The starting design was a 92-residue helical minibinder directed at a thioredoxin domain-containing protein.

Target sequence: MVSLKESLGKITIVDFWASWCGPCRAENPNMVALYKDFHSKGLNIIGVSLDKDAAKWKEAIAKDKLVWTQVSHLKYWDEPIAAQYQVQVIPAPFILDASGKLIAKDLKGEALRAKIAELLSK

Starting binder sequence: QFYLSEEEREEAVEMIREAIEKAGGNERLVRALRDLLRAVRRGEFDRRRMRRRFRRIARYASEEVMDILMELAGQLYLTELSFALYRYAMRQ

In silico complex, binder last:
């Protein structure tokens, strides 16, 4: 189990997703571009998957090029991290500061990029 | 309203075919799944009608078919329905 605290960057996105989640897969290219542009500037991403099948999970990571930290208990909606964040719909991105404090959630696309750029320009 | 890519639609079709196989001789379940299969192939993604189709299938679904339905709802951009199906399954 990867510790969330050890994975925090200056800004961290905790991204709840699954290989079987169509809109998650559609957003993944935007997440890849965001990581490419901002990782060296202090952005980390942690993917928390609600998959049950490890092979499908790992295949989706490879296909979508999700190169950042990925975790899952392989429990579908029983994923304990998702329960802790009270996630009942995915995709569900949470933006955290360096101490792990929640700054924003549920941003996607251009709004997510603009927020990350704003946070990392300080 | 949304449209599935060719790959997304083909994945959904494959998942429905798997559910039909798992349904075996349960005629009501197979019929409901074939209705869903037909809708997906025709690109009929009206959310209200899709929810109705899923609800009908869930009424007769085994645990194996229900697991497929939860993933299929997500594949069809109905992730709130996936959670609702999970809640329904827990009550069984």
């Amino acid at each position: 189990m990867v510790s969330l605290k050890e994975s925090l960057g200056k800004i961290t996105i905790v991204d709840f997703w699954a290989s079987w989640c169509g809109p998650c897969r559609a957003e993944n290219p935007n997440m890849v571009a965001l990581y490419k542009d901002f990782h060296s500037k202090g952005l980390n991403i942690i993917g928390v998957s609600l998959d049950k099948d490890a092979a499908k999970w790992k295949e989706a990571i490879a296909k979508d090029k999700l190169v950042w930290t990925q975790v899952s208990h392989l429990k579908y909606w029983d994923e304990p991290i998702a329960a802790q964040y009270q996630v009942q719909v995915i995709p569900a991105p949470f933006i955290l500061d360096a101490s792990g404090k929640l700054i924003a959630k549920d941003l996607k696309g251009e709004a997510l990029r603009a927020k990350i750029a704003e946070l990392l320009s300080k | 309203q949304f449209y599935l890519s060719e790959e997304e639609r083909e994945e959904a079709v494959e998942m429905i075919r798997e559910a039909i196989e798992k349904a075996g001789g349960n005629e009501r379940l197979v019929r409901a799944l074939r209705d869903l299969l037909r809708a997906v192939r025709r690109g009929e993604f009206d959310r209200r009608r899709m929810r109705r189709r899923f609800r009908r299938i869930a009424r007769y679904a085994s645990e194996e078919v229900m697991d497929i339905l939860m993933e299929l709802a997500g594949q069809l951009y109905l992730t709130e329905l996936s959670f609702a199906l999970y809640r329904y399954a827990m009550r069984q």

All structures and outcomes were computed rather than measured, with each effect on binding judged from how a structure prediction model rated the interface.

The binder engaged the target mainly through helices 4 and 5. On helix 4, Asp67, Met70 and Glu71 lay against target Tyr76, and the two acids formed salt bridges with target Lys52 and Lys56, respectively. Binder Gly74 and Gln75 made backbone-to-backbone hydrogen bonds with target Gly22 and Trp20, while Tyr77, in the binder's connecting loop, covered target Gly22 and Pro23.

On helix 5, Thr79 sat against target Pro23 and Ile90, and Glu80 against target Val89. Binder Ser82, Phe83 and Tyr86 gathered around target Trp77. From helix 1, Glu7 added a salt bridge with target Lys63.

## Mutant 1: positions 75 and 77

Q75S+Y77H was predicted to diminish binding sharply relative to the starting design. Binder Ser75 kept the backbone hydrogen bond with target Trp20. Binder His77 still covered target Gly22 and Pro23, but lost the tyrosine's hydrogen bond to the Gly22 backbone, and the binder shifted. The shorter side chains may have seated the loop less well, although their effects were not separated. Neither was kept.

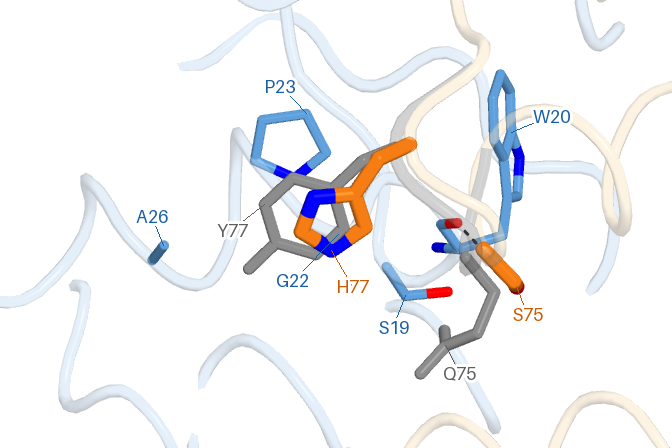
Q75S+Y77H is shown near target Trp20, Gly22 and Pro23, with old side chains in gray, new ones in orange and target residues in blue. Dashes in these pictures mark polar contacts in a single prediction; a bond that most other predictions lack is treated as absent in the text.

## Mutant 2: position 83

With F83R, computed binding went up, and this mutant became the best design so far. On helix 5, Arg83 lay against target Trp77 and Gln88, as phenylalanine had, while binder Tyr77 lost its hydrogen bond to target Gly22. These contacts did not explain the gain. One possibility is a cation–π attraction between the positive arginine and the tryptophan ring.

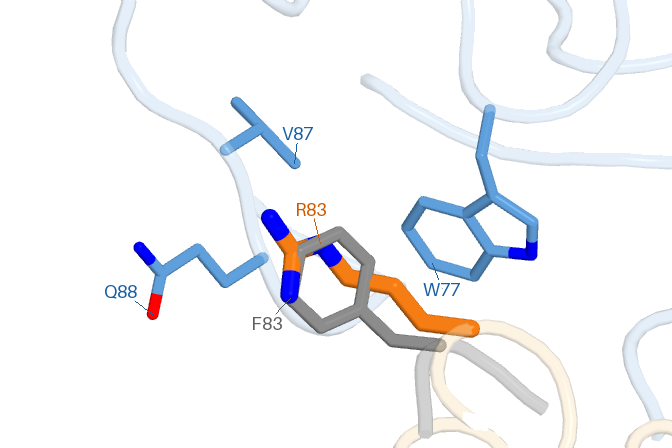
F83R is shown beside target Trp77, Val87 and Gln88.

## Mutant 3: positions 8 and 77

E8Y+Y77W was far inferior by the score and was discarded. On helix 1, Tyr8 rested on target Gly22, which glutamate had only grazed, and binder Trp77 extended the loop's contacts to target Ala26. However, binder Gln75 and Ser82 both lost their packing against target Trp20. The added bulk may have eased the binder away from that ring, though either replacement could have been responsible.

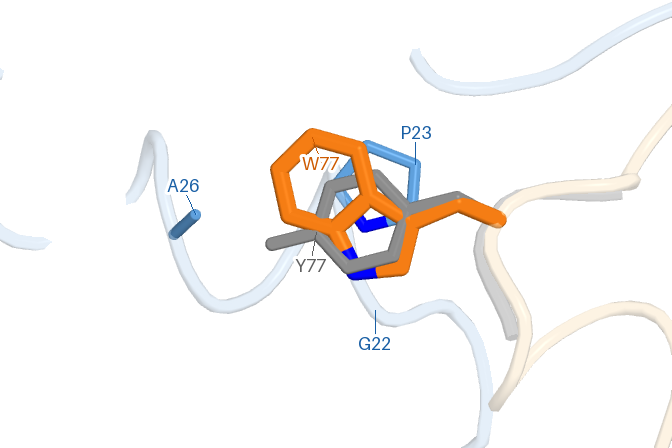
Y77W is shown with target Gly22, Pro23 and Ala26.

## Mutant 4: positions 79 and 83

Computed binding went down steeply with T79S+R83G, and the binder could no longer be placed reliably. Binder Thr79 had contacted target Pro23 and Ile90, and binder Arg83 had covered target Trp77 and Gln88. Removing a methyl group from one and the entire side chain from the other plausibly left helix 5 with too little packing surface.

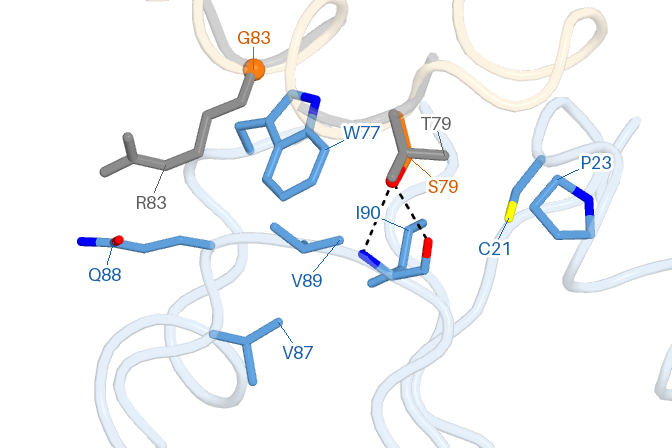
T79S+R83G is shown among target Pro23, Trp77, Gln88 and Ile90.

## Mutant 5: positions 83 and 86

R83D+Y86L was predicted to be strongly deleterious and gave no dependable binding arrangement. Binder Tyr86 had lain against target Tyr76, Trp77 and Asp78, hydrogen bonding to the last. Leucine offered neither ring nor hydroxyl, while binder Asp83 put a short, negative side chain where arginine had met target Trp77. Either could have spoiled the fit to this aromatic, partly acidic loop.

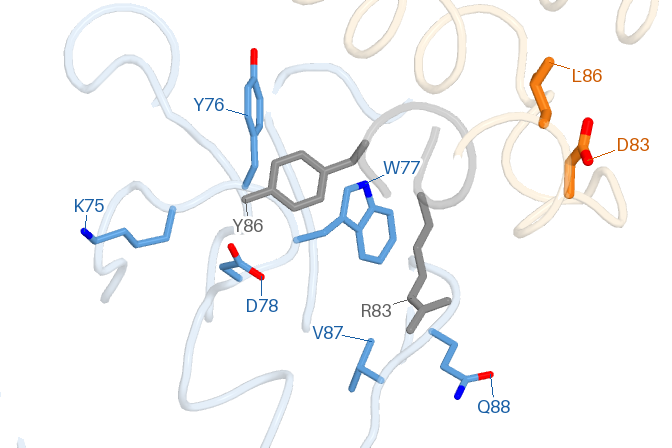
R83D+Y86L is overlaid on the earlier design's pose, near target Tyr76, Trp77, Asp78 and Gln88.

## Mutant 6: positions 75 and 77

Q75V+Y77W was predicted to be neutral, so the F83R mutant remained the best design so far. Binder Val75 kept the backbone hydrogen bond with target Trp20 but gave up glutamine's packing there, while binder Trp77 gained contact with target Ala26. The two effects may have offset each other. Tolerance of Y77W here also suggested, without proving, that E8Y had contributed to the decline in mutant 3.

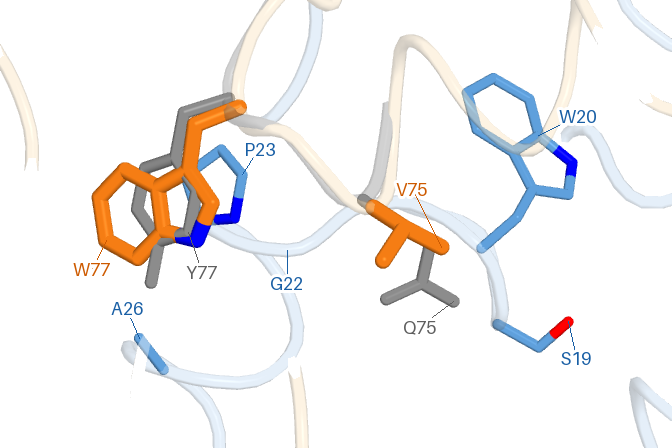
Q75V+Y77W is shown beside target Trp20, Gly22, Pro23 and Ala26.

## Mutant 7: positions 71 and 74

E71V+G74A severely underperformed in silico, leaving the binder's placement uncertain. Binder Glu71 had contacted target Trp20, hydrogen bonded to target Tyr76 and paired with target Lys56, and valine could supply neither polar interaction. Alanine may also have crowded the close backbone approach between binder Gly74 and target Gly22. The share of each replacement was unresolved.

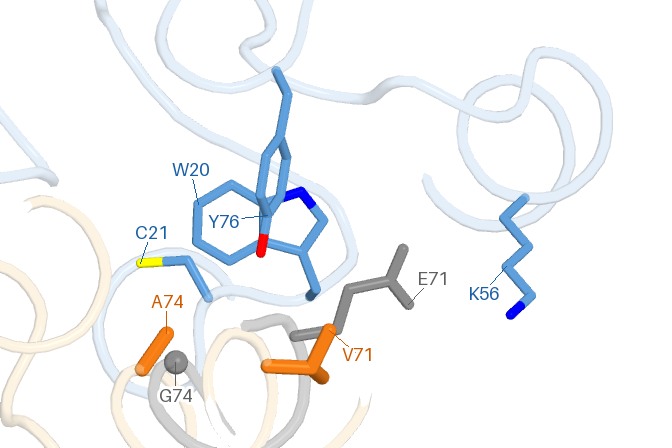
E71V+G74A is shown with target Trp20, Cys21, Lys56 and Tyr76.

## Mutant 8: position 80

E80Y was predicted to diminish binding and was not retained. In the best design so far, binder Glu80 only brushed target Val89, and tyrosine did no more. The large ring thus added no real packing at this edge of the interface, but the contacts gave no clear reason for the decline.

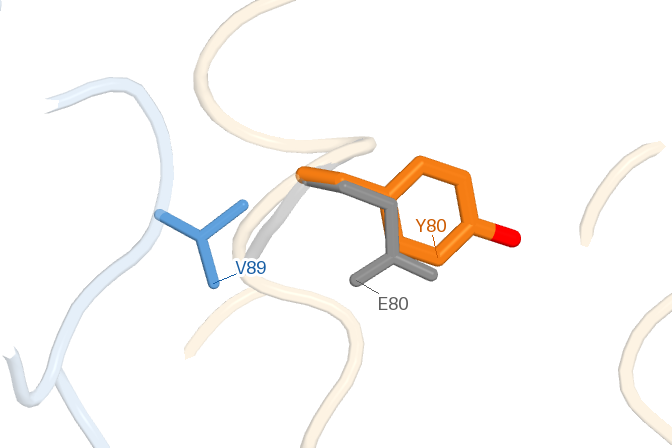
E80Y is shown next to target Val89.

## Mutant 9: position 83

With R83M, computed binding went down markedly. Binder Met83 stayed against target Trp77 but lost arginine's contact with target Gln88. A flexible hydrophobic side chain was therefore a poor substitute, suggesting that arginine's reach or its charged tip mattered here.

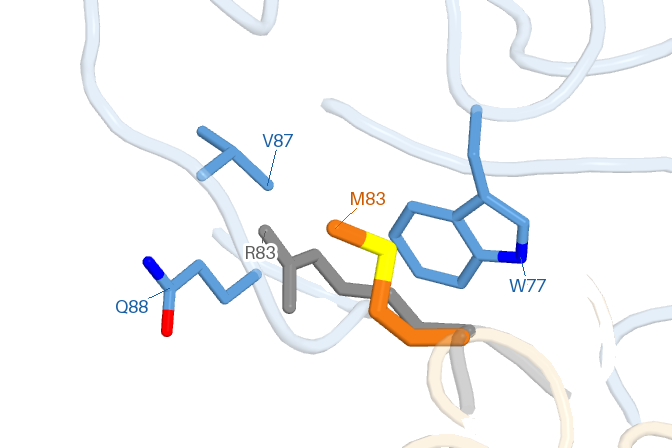
R83M is shown alongside target Trp77, Val87 and Gln88.

## Mutant 10: positions 82 and 86

S82W+Y86M was greatly inferior by the score, and no credible complex emerged. The small binder Ser82 had fitted against target Trp20 and Trp77 and hydrogen bonded to the latter, so tryptophan was probably too large for the site. Methionine also removed the ring of binder Tyr86 and its hydrogen bond to target Asp78, leaving the cause ambiguous.

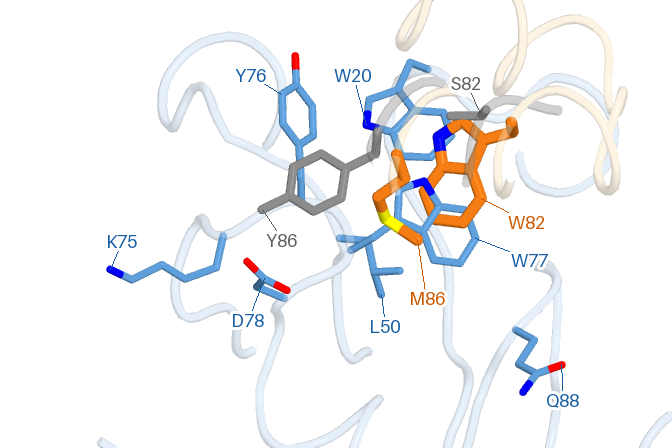
S82W+Y86M is superimposed on the earlier design's pose, among target Trp20, Tyr76, Trp77 and Asp78.

## Mutant 11: position 82

S82H was predicted to be highly deleterious. Binder His82 retained serine's contacts, including the hydrogen bond with target Trp77, and also reached target Tyr76, while binder Thr79 gained contact with target Trp20. Elsewhere, binder Glu7 lost its salt bridge with target Lys63, and binder Glu71 its packing against target Tyr76. Accommodating the larger residue apparently disturbed other parts of the interface.

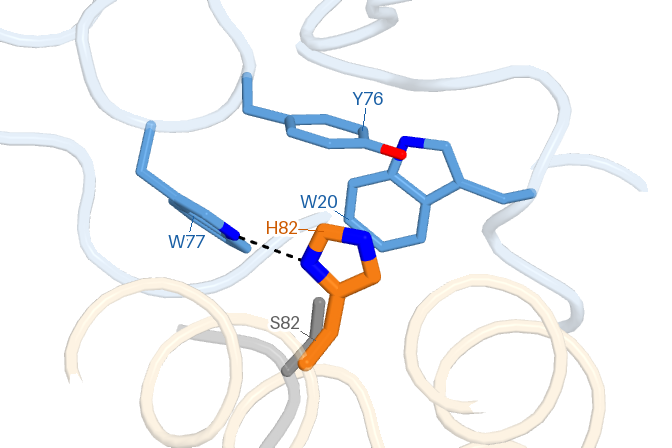
S82H is shown with target Trp20, Tyr76 and Trp77.

## Mutant 12: positions 80 and 86

E80S+Y86F outperformed the best design so far in silico, and both replacements were carried forward with F83R. Binder Phe86 kept the packing against target Tyr76, Trp77 and Asp78 without the hydrogen bond to Asp78, so the hydroxyl appeared dispensable. Binder Ser80 remained peripheral, just skimming target Gln88 and Val89. No substantial new contact explained the gain, and neither replacement could be credited alone.

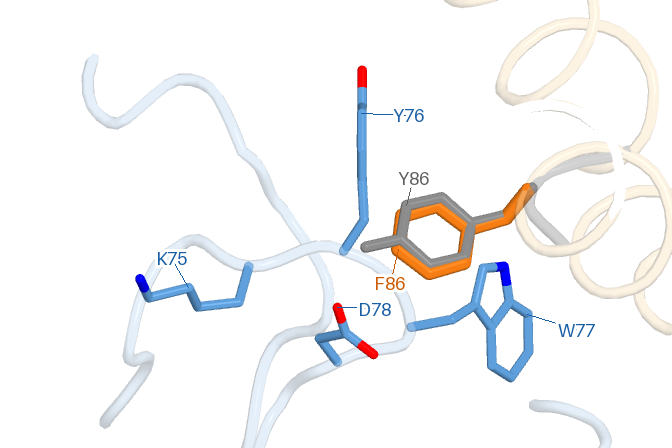
Y86F is shown against target Tyr76, Trp77 and Asp78.

## Mutant 13: positions 67 and 79

D67T+T79I was predicted to boost binding, and both replacements joined the best design so far. Binder Ile79 gave up threonine's hydrogen bond to the backbone of target Ile90, but extended its packing from target Pro23 and Ile90 to Cys21, Trp77 and Val89. Binder Thr67 lost aspartate's salt bridge with target Lys52, and binder Ser82 lost packing against target Trp77. Better filling of a hydrophobic pocket probably outweighed these losses, although T79I was not tested alone.

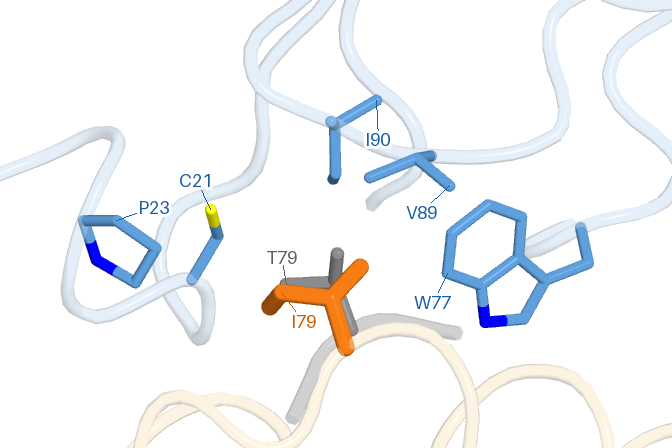
T79I is shown among target Cys21, Pro23, Trp77, Val89 and Ile90.

## Mutant 14: positions 67 and 87

T67N+R87Q was inferior by the score and was set aside. Binder Asn67 made only glancing contact with target Lys52 and Tyr76, much as threonine had with Tyr76. Neither arginine nor glutamine at binder position 87 touched the target consistently, so direct contacts did not account for the decline.

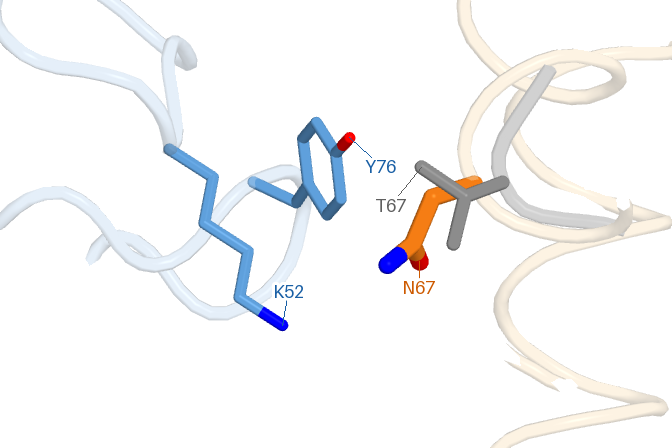
T67N is shown near target Lys52 and Tyr76.

## Mutant 15: positions 75 and 77

When Q75V+Y77W was applied to the updated design, computed binding went down sharply. The binder moved, and neither new residue held a stable contact, whereas their predecessors had engaged target Trp20, Gly22 and Pro23. Binder Ile79 also lost target Val89, and binder Ser82 its hydrogen bond with target Trp77. The same pair had been neutral in mutant 6, so its effect appeared to depend on the replacements adopted since.

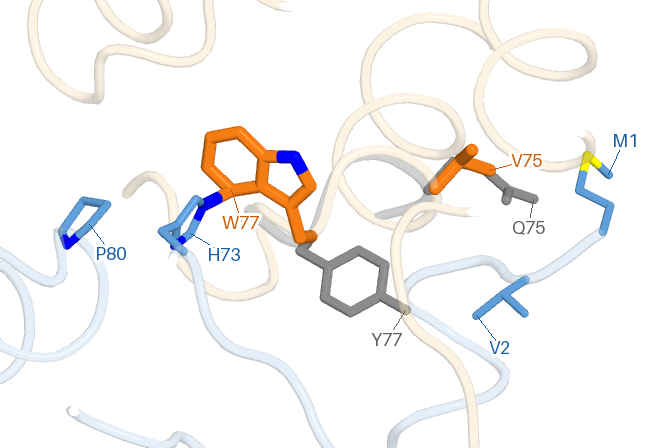
Q75V+Y77W is shown with the old binder laid onto the new pose, near target Met1, Val2, His73 and Pro80.

## Mutant 16: positions 67 and 75

T67N+Q75V underperformed by a wide margin in silico and yielded no trustworthy placement. Binder Thr67 had been marginal to the interface, whereas binder Gln75 had both packed against target Trp20 and hydrogen bonded to its backbone. Short, β-branched valine may have supported this helix end poorly in the updated design, although T67N could also have contributed.

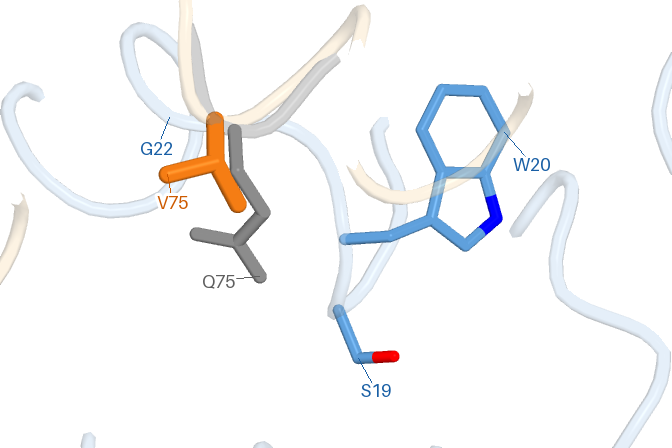
Q75V is overlaid on the earlier design's pose, beside target Ser19, Trp20 and Gly22.

## Mutant 17: position 83

R83F, which restored the starting residue, was predicted to diminish binding greatly. Binder Phe83 contacted target Trp77 and Gln88 just as arginine had, so the difference did not lie in which residues were touched. The result agreed with mutants 2 and 9 and supported the inference that arginine's charged group was useful here.

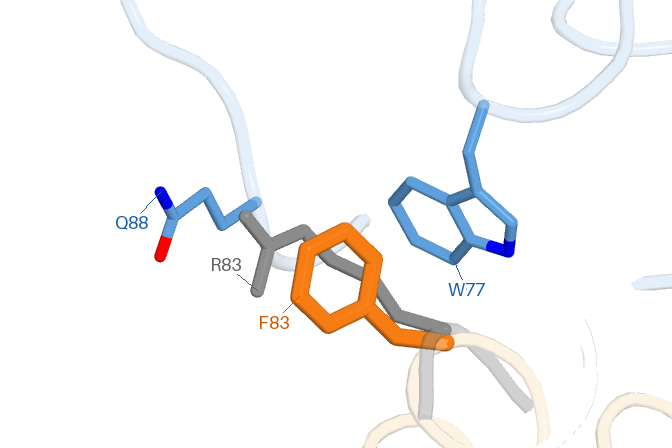
R83F is shown beside target Trp77 and Gln88.

## The final design and the target's preferences

The best design overall was mutant 13, which carried D67T+T79I+E80S+F83R+Y86F. It was far superior to the starting design by the score, and its interface was predicted with confidence.

Final binder sequence: QFYLSEEEREEAVEMIREAIEKAGGNERLVRALRDLLRAVRRGEFDRRRMRRRFRRIARYASEEVMTILMELAGQLYLISLSRALFRYAMRQ

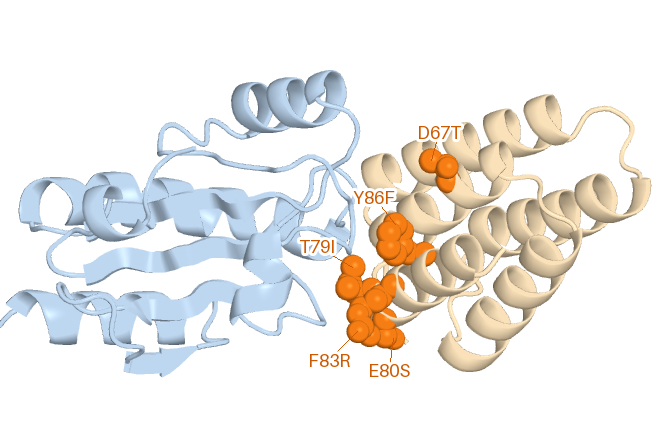
The whole final complex is shown with the target in pale blue, the binder in pale orange and side chains that differ from the start as orange spheres.

The predictions favored a binder that fitted closely around target Trp20, Tyr76 and Trp77. On helix 5, they favored a branched hydrophobic isoleucine at 79 for the pocket by target Pro23 and Ile90, a small hydrogen-bonding serine at 82, arginine at 83 and an aromatic ring at 86. Single replacements gave the firmest evidence for positions 82 and 83, while the other two preferences rested on paired changes.

The favored design also retained binder Glu7 and Glu71 opposite target lysines, Met70 against target Tyr76, and Tyr77 over target Gly22 and Pro23. Binder Gly74 and Gln75 supplied the backbone hydrogen bonds. By contrast, the salt bridge from binder position 67 and the hydroxyl groups at 79 and 86 were expendable.

The predictions argued against bulk at binder positions 80 and 82, against exchanging Arg83 for a hydrophobic, acidic or minimal residue, and against altering Glu71 and Gly74 together. Replacements involving binder Gln75 or Tyr77 were neutral at best, and a pair tolerated in one design was predicted to be strongly deleterious in its successor.